User: The target is a HEPN domain-containing protein from Anaerolineae.

Target sequence: MKESSLLDRIRLELDQAHLYRTRGKEGRARVCARRAAGWAVAVFRQERSGAETHPNAYHQLRWFRKLEDMPIELRKAANRLTTHVTPSHDLPYHEDPLEDAEMIVHALLNELKCG

Starting minibinder: GPMTTRERLRQVLARTTDLMVRAFITSLLVKPDIPSDEDLREFVAESAKRFAPEQRAILEQVLA

Backbone model:
């Protein structure tokens, strides 16, 4: 998959997350948000180290949250995005998964631009 | 009873090598963010429309 195609995928997933939220489909929104953040990590990882891109967003975010040289807020956001819903299908935290995904995407794409 | 959407997703995952389709399906199976079978099925149907024709055809096997 070309990097530019992944950037298009990131934007598409974030747009879909917000659309599903508007429709009250929070579970769908979370899936889209996690996927967007996962693709952003994949692009970042490929550019930083040339590592083979893993297709699973959970795998990418799990790798990212262990990076000690990244801001703690980004690592916490990645941790929340990979946290299982409760048996009642609620999130066990109050932070917004769409905002968490946006934060990761914005930070990582700016990091690539700045260098 | 009848095969669930999650069971159909697992079957398709086992049969396809398309990286984008596999990434999408695994995102749905690892985290049960969408617990309703009907809601999950609708999400797959809507999402499939945004894939390339060959990938869409694979995802539509879930809906058959």
């Amino acid at each position: 998959m070309k990097e530019s195609s992944l950037l298009d995928r990131i934007r598409l997933e974030l747009d879909q997350a917000h659309l599903y939220r508007t429709r009250g489909k929070e579970g769908r929104a979370r899936v889209c948000a996690r996927r967007a953040a996962g693709w952003a990590v994949a692009v970042f990882r490929q550019e930083r180290s040339g590592a083979e891109t893993h297709p699973n967003a959970y795998h990418q975010l799990r790798w990212f949250r262990k990076l000690e040289d990244m801001p703690i807020e980004l690592r916490k956001a990645a941790n929340r995005l990979t946290t299982h819903v409760t048996p009642s299908h609620d999130l066990p935290y109050h932070e917004d998964p769409l905002e968490d995904a946006e934060m990761i995407v914005h930070a990582l794409l700016n990091e690539l631009k700045c260098g | 009873g009848p095969m669930t959407t999650r069971e159909r997703l697992r079957q398709v995952l086992a049969r396809t090598t398309d990286l984008m389709v596999r990434a999408f399906i695994t995102s749905l199976l690892v985290k049960p963010d969408i617990p309703s079978d009907e809601d999950l099925r609708e999400f797959v149907a809507e999402s499939a429309k945004r894939f390339a024709p060959e990938q869409r055809a694979i995802l539509e096997q879930v809906l058959a």

Reply: All structures and effects described here come from computer prediction rather than measurement, and real binding may differ.

User: The binder's Pro35, in a loop, rests against the target's His89. Quick question: does P35D make it bind better?

Reply: Yes, predicted binding goes up, and this variant becomes the current lead. Asp35 still touches His89. Elsewhere, the binder's Pro32 meets target His84, while its Ala23 loses a backbone hydrogen bond to target Arg35. An acid may suit this arginine-rich surface, though no new salt bridge appears.

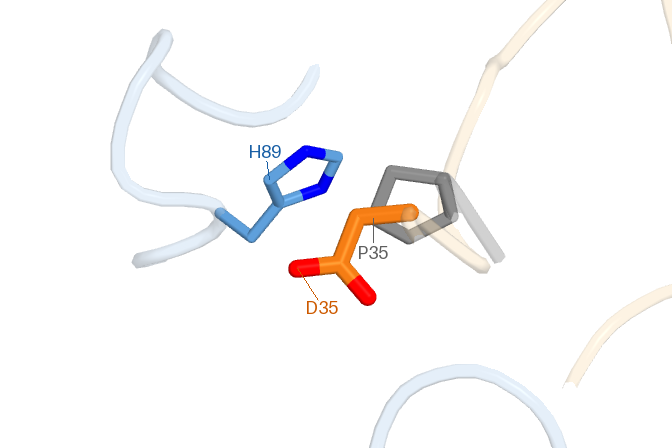
P35D beside target His89, with the old side chain gray, the new one orange and the target's residues blue. Here and below, any dashes link polar atoms that lie close in one sampled model; the discussion ignores those that don't recur across predictions.

User: In the binder's second helix, Ala23 touches target Pro55 and Val30 touches target Tyr58. Would you keep a variant with A23R and V30I, or drop it?

Reply: Drop it; predicted binding suffers badly, and no reliable bound structure emerges. Arg23 might be repelled by the target's nearby Arg35, but the two mutations cannot be judged separately.

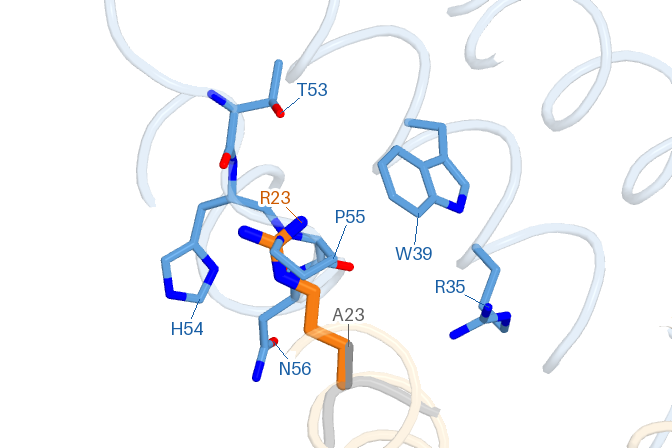
A23R overlaid on the earlier pose, near target Arg35, Trp39 and Pro55.

User: Would V30F, replacing that valine against target Tyr58, disrupt binding?

Reply: Yes, binding is predicted to weaken. Phe30 keeps Tyr58 and reaches target His84, but the binder's Pro32 loses its own contact with His84. The larger ring may displace the neighboring loop.

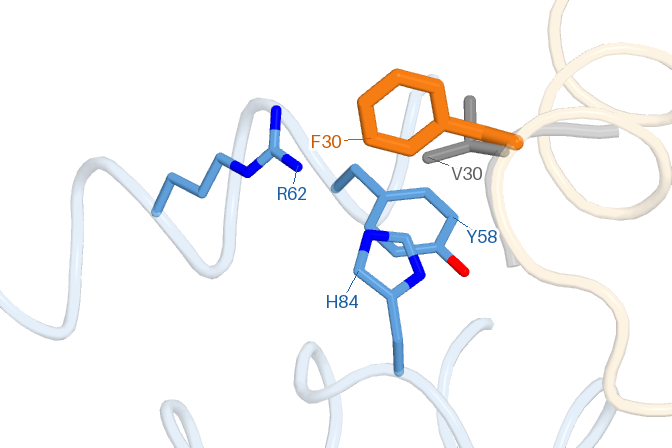
V30F with target Tyr58, Arg62 and His84.

User: I wonder whether V30A, at the same contact with Tyr58, makes this a weaker binder.

Reply: Yes, a much weaker one in the prediction, with no dependable pose. Alanine probably covers too little of the tyrosine ring. Since phenylalanine also fares worse, valine's intermediate size seems to fit.

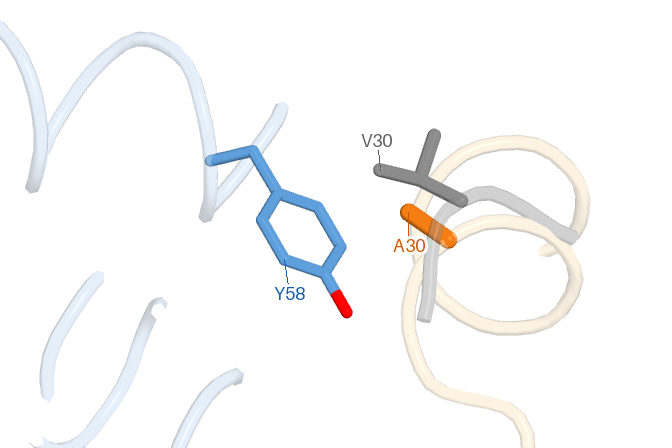
V30A overlaid on the earlier pose, beside target Tyr58.

User: The binder's loop residue Asp33 forms salt bridges with target Arg30 and Arg34 and touches Gly27 and Val31. Its Phe51 only grazes target Arg35. Do D33E and F51W together improve binding?

Reply: No, predicted binding is far worse, and the binder cannot be placed with confidence. Glutamate keeps the charge, but its extra length may misalign the salt bridges. The bulkier tryptophan could equally be responsible.

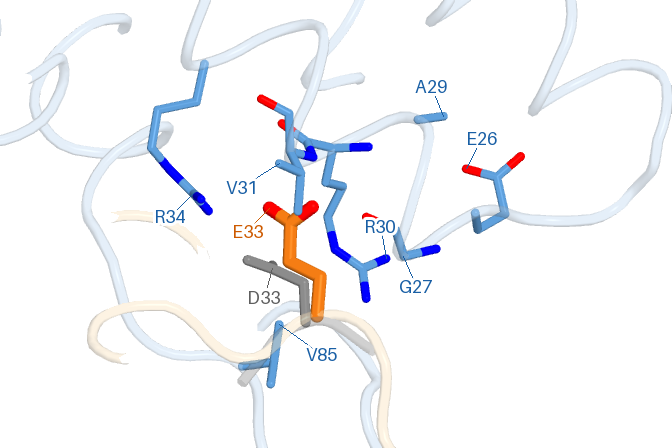
D33E overlaid on the earlier pose, among target Gly27, Arg30, Val31 and Arg34.

User: Back to the binder's Ala23, against target Pro55. Keep or drop A23S?

Reply: Drop it; expected binding falls sharply, leaving no trustworthy pose. Serine adds only a hydroxyl, so the likely cost is burying a polar group at a spot that prefers nonpolar contact.

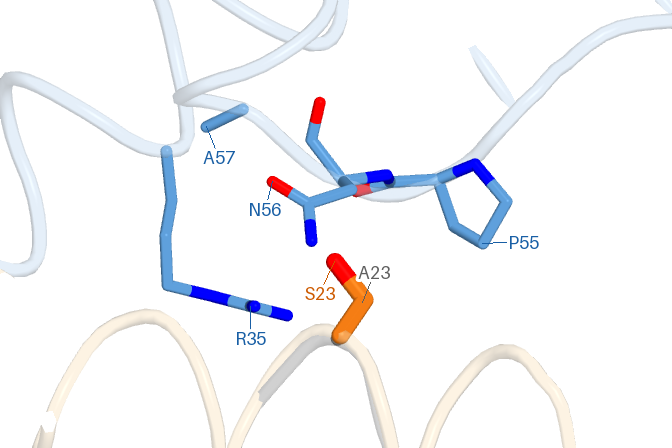
A23S overlaid on the earlier pose, near target Arg35, Pro55 and Asn56.

User: Next to Asp33 and its two salt bridges, the binder's Ile34 lies against target Gly27, Arg28 and Val31. Would D33G with I34W disrupt binding?

Reply: Yes, severely, according to the prediction, which finds no convincing complex. Glycine cannot make the salt bridges and loosens the loop, while tryptophan may be too large for the isoleucine's place. Either could account for the loss.

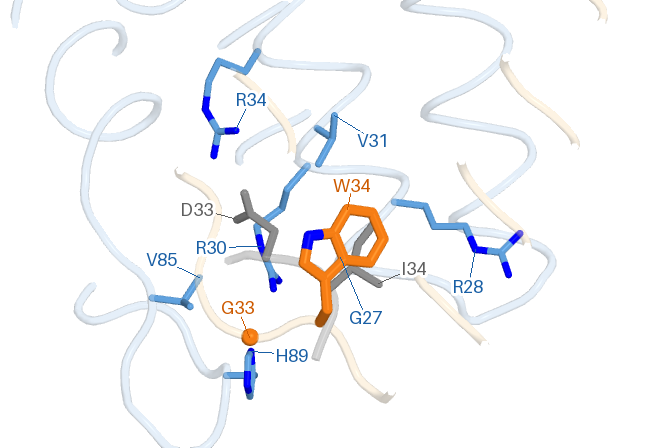
D33G and I34W overlaid on the earlier pose, with target Gly27, Arg28, Arg30, Val31 and Arg34.

User: The binder's Phe24, in the second helix, leans on target Arg35. Can you tell me whether F24A weakens binding?

Reply: Yes, the modelled binder is far weaker and has no well-defined pose. An aromatic ring can lie against arginine's chain and flat charged end, which alanine cannot. The ring may also support the binder's own fold.

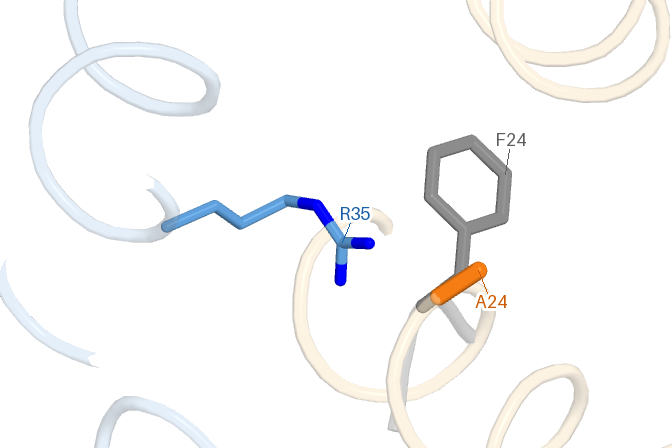
F24A overlaid on the earlier pose, beside target Arg35.

User: The binder's Leu19 just brushes target Pro55, and its Glu42, in the third helix, makes a salt bridge with target Arg28. Does L19V plus E42D bind better?

Reply: No, it is predicted to bind worse. Val19 sits more fully against Pro55, but Asp42 hardly reaches Arg28, and the binder's Pro32 leaves target His84. The shorter acid's lost salt bridge is a plausible cause, although this pair does not isolate it.

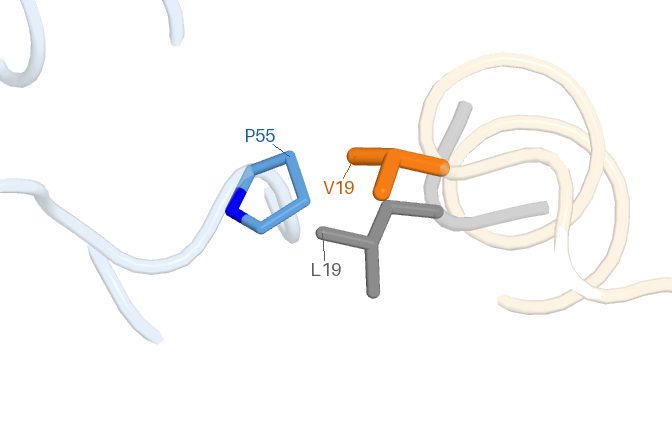
L19V beside target Pro55.

User: The binder's Ser27, in the second helix, sits against target Arg35. Would you keep or drop S27M?

Reply: Drop it; computed binding suffers greatly. Met27 touches both Arg35 and Val31 of the target, but the binder's Met20, Leu28 and Val30 lose their respective contacts with target Met1, Val31 and Tyr58. The long side chain probably wedges the helix away.

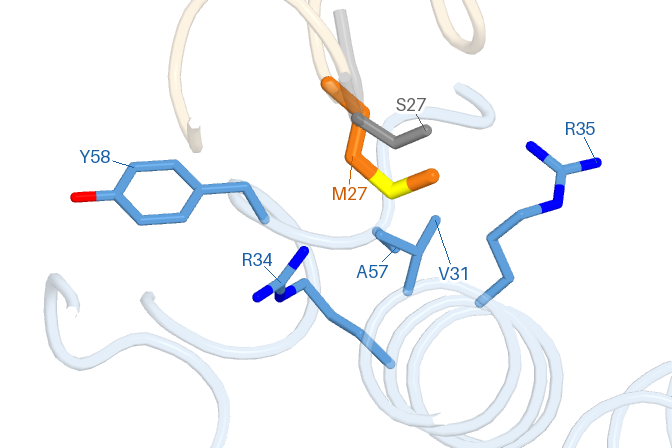
S27M among target Val31, Arg34, Arg35 and Tyr58.

User: Would E42I, at the binder's salt bridge to target Arg28, disrupt binding?

Reply: Yes, the predicted disruption is large, and no credible pose remains. Isoleucine cannot pair with arginine's charge. Taken with the Asp42 variant, this suggests the position needs both a negative charge and glutamate's reach.

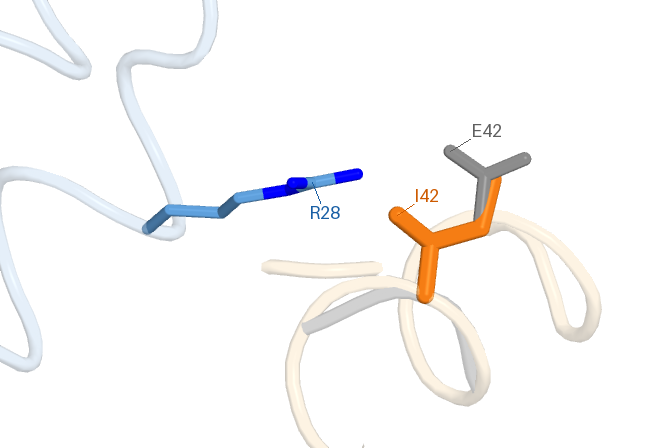
E42I overlaid on the earlier pose, beside target Arg28.

User: The binder's Phe43, in the third helix, nestles among target Tyr20, Arg28, Val31 and Cys32. I wonder whether F43H makes a weaker binder.

Reply: Yes, much weaker by prediction, with the binding arrangement left uncertain. Histidine keeps a ring but is smaller and more polar, probably a poor match for this largely hydrophobic pocket.

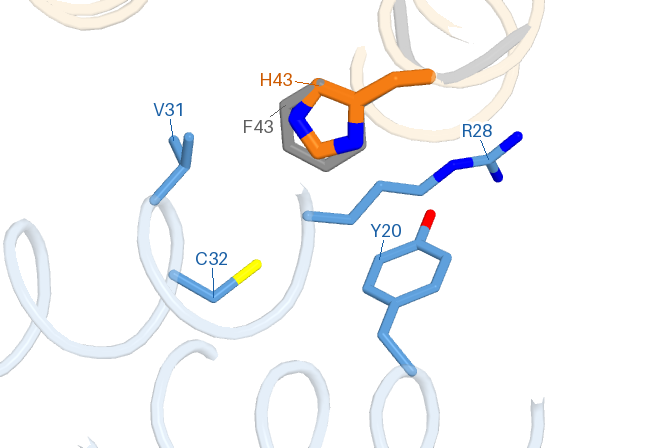
F43H overlaid on the earlier pose, among target Tyr20, Arg28, Val31 and Cys32.

User: Further along that helix, the binder's Arg50 contacts target Leu12 and Gln16. Does R50L improve binding?

Reply: Yes, predicted binding rises, so R50L joins P35D in the current lead. Leu50 keeps both contacts. The binder's Phe51 now meets target Arg9, and its Ala23 touches target Trp39 and regains the backbone hydrogen bond to Arg35, though Pro32 loses target His84. Leucine likely suits Leu12 better, and it removes a positive charge facing an arginine-rich surface.

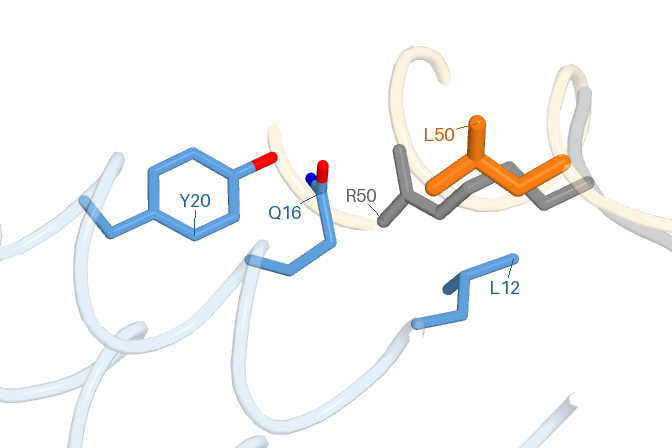
R50L with target Leu12, Gln16 and Tyr20.

User: The binder's Thr26 lightly touches target Asn56. Its loop residue Lys31 contacts target Arg34, Tyr58 and His84 and hydrogen-bonds to the backbone of Thr83. Keep or drop T26I with K31G?

Reply: Keep it; modelled binding improves, and both mutations enter the current lead. Ile26 settles against target Pro55 and Asn56, Gly31 only skims Tyr58 and His84, and the binder's Pro32 returns to His84. Losing the lysine probably relieves repulsion from Arg34, while isoleucine adds nonpolar contact, but neither can be credited alone.

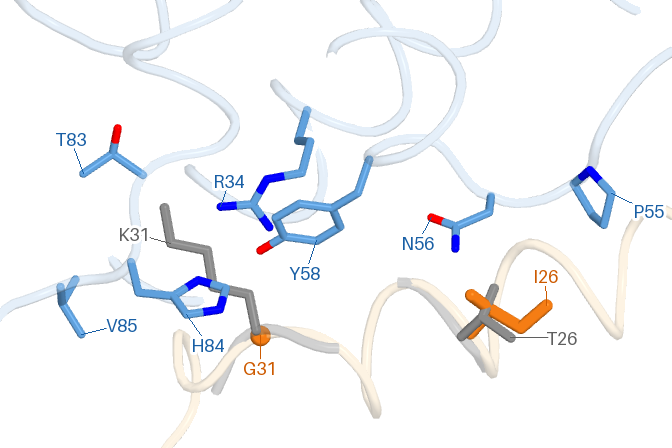
K31G and T26I with target Arg34, Pro55, Asn56, Tyr58, Thr83 and His84.

User: The binder's Leu50 now rests on target Leu12 and Gln16, with a backbone hydrogen bond to Arg9. Would L50M disrupt binding?

Reply: No, predicted binding looks essentially undisturbed, and the current lead keeps leucine. Met50 retains the hydrogen bond and Leu12 but loses Gln16. An uncharged, hydrophobic side chain against Leu12 seems to be what matters.

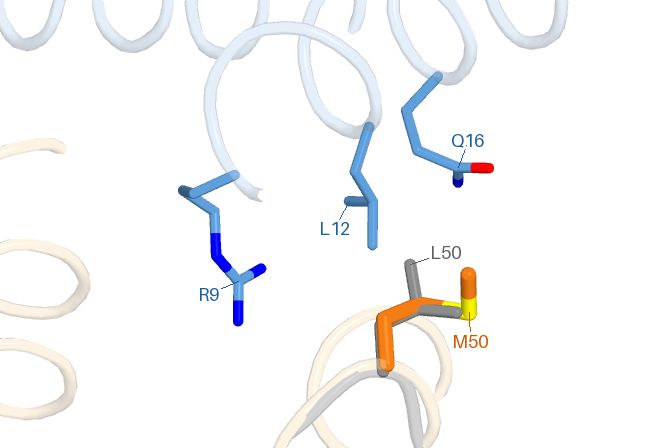
L50M with target Arg9, Leu12 and Gln16.

User: The binder's Ala23 touches target Trp39 and Pro55, and its backbone hydrogen-bonds to Arg35. Might A23F make this a weaker binder?

Reply: Not weaker, just about equivalent in the prediction, so alanine stays. Phe23 spreads across target Arg35, Gly38, Trp39, Pro55, Asn56 and Ala57. The binder's Leu19 gains target Trp39 and its Ser27 hydrogen-bonds to Arg35, but position 23's backbone hydrogen bond disappears, as does Leu28's contact with target Val31. These changes may cancel. Given the serine result, polarity seems to matter more here than size.

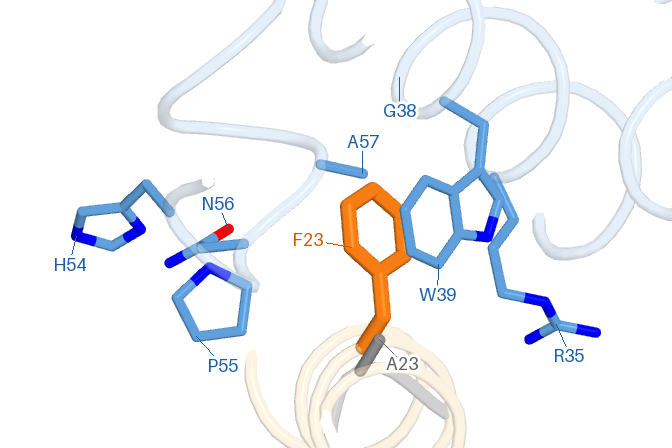
A23F among target Arg35, Gly38, Trp39, Pro55, Asn56 and Ala57.

User: Which design is best overall?

Reply: The one carrying T26I, K31G, P35D and R50L. It is predicted to bind far better than the starting design, and its interface is modelled with confidence.

Final sequence: GPMTTRERLRQVLARTTDLMVRAFIISLLVGPDIDSDEDLREFVAESAKLFAPEQRAILEQVLA

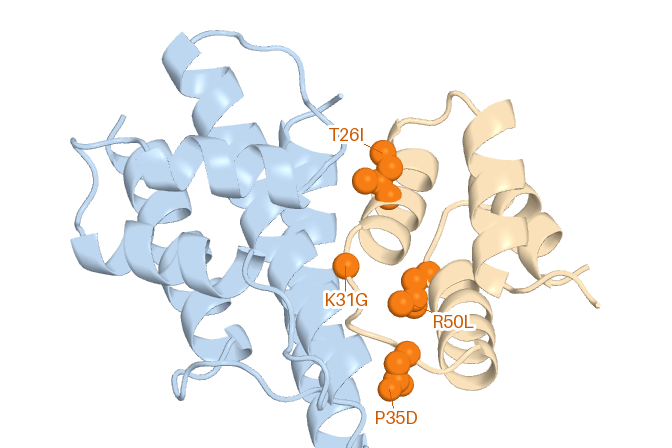
The whole final complex, with the target pale blue, the binder pale orange and the side chains that differ from the start as orange spheres.

User: What does this target want from a binder?

Reply: The predictions favor acids facing its arginines, with well-fitted nonpolar side chains alongside. The binder's Asp33 pairs with target Arg30 and Arg34, while its Asp39, Glu42 and Glu46 surround target Arg28. Of these, only Glu42 is changed alone. Aspartate is also preferred to proline at binder position 35.

For packing, they favor phenylalanine at binder position 43 in the pocket by target Tyr20 and Val31, phenylalanine at 24 against target Arg35, valine at 30 against target Tyr58, and leucine or methionine at 50 against target Leu12. Position 23 accepts alanine or phenylalanine, and isoleucine at 26 with glycine at 31 helps as a pair.

They argue against polar replacements at binder positions 23 and 43, a long side chain at 27, trimming 24 or 30 to alanine, a large ring at 30, losing the acid at 42, and probably positive charges near the target's arginines. Extra contacts alone do not ensure better predicted binding, especially when they come at a neighbor's expense.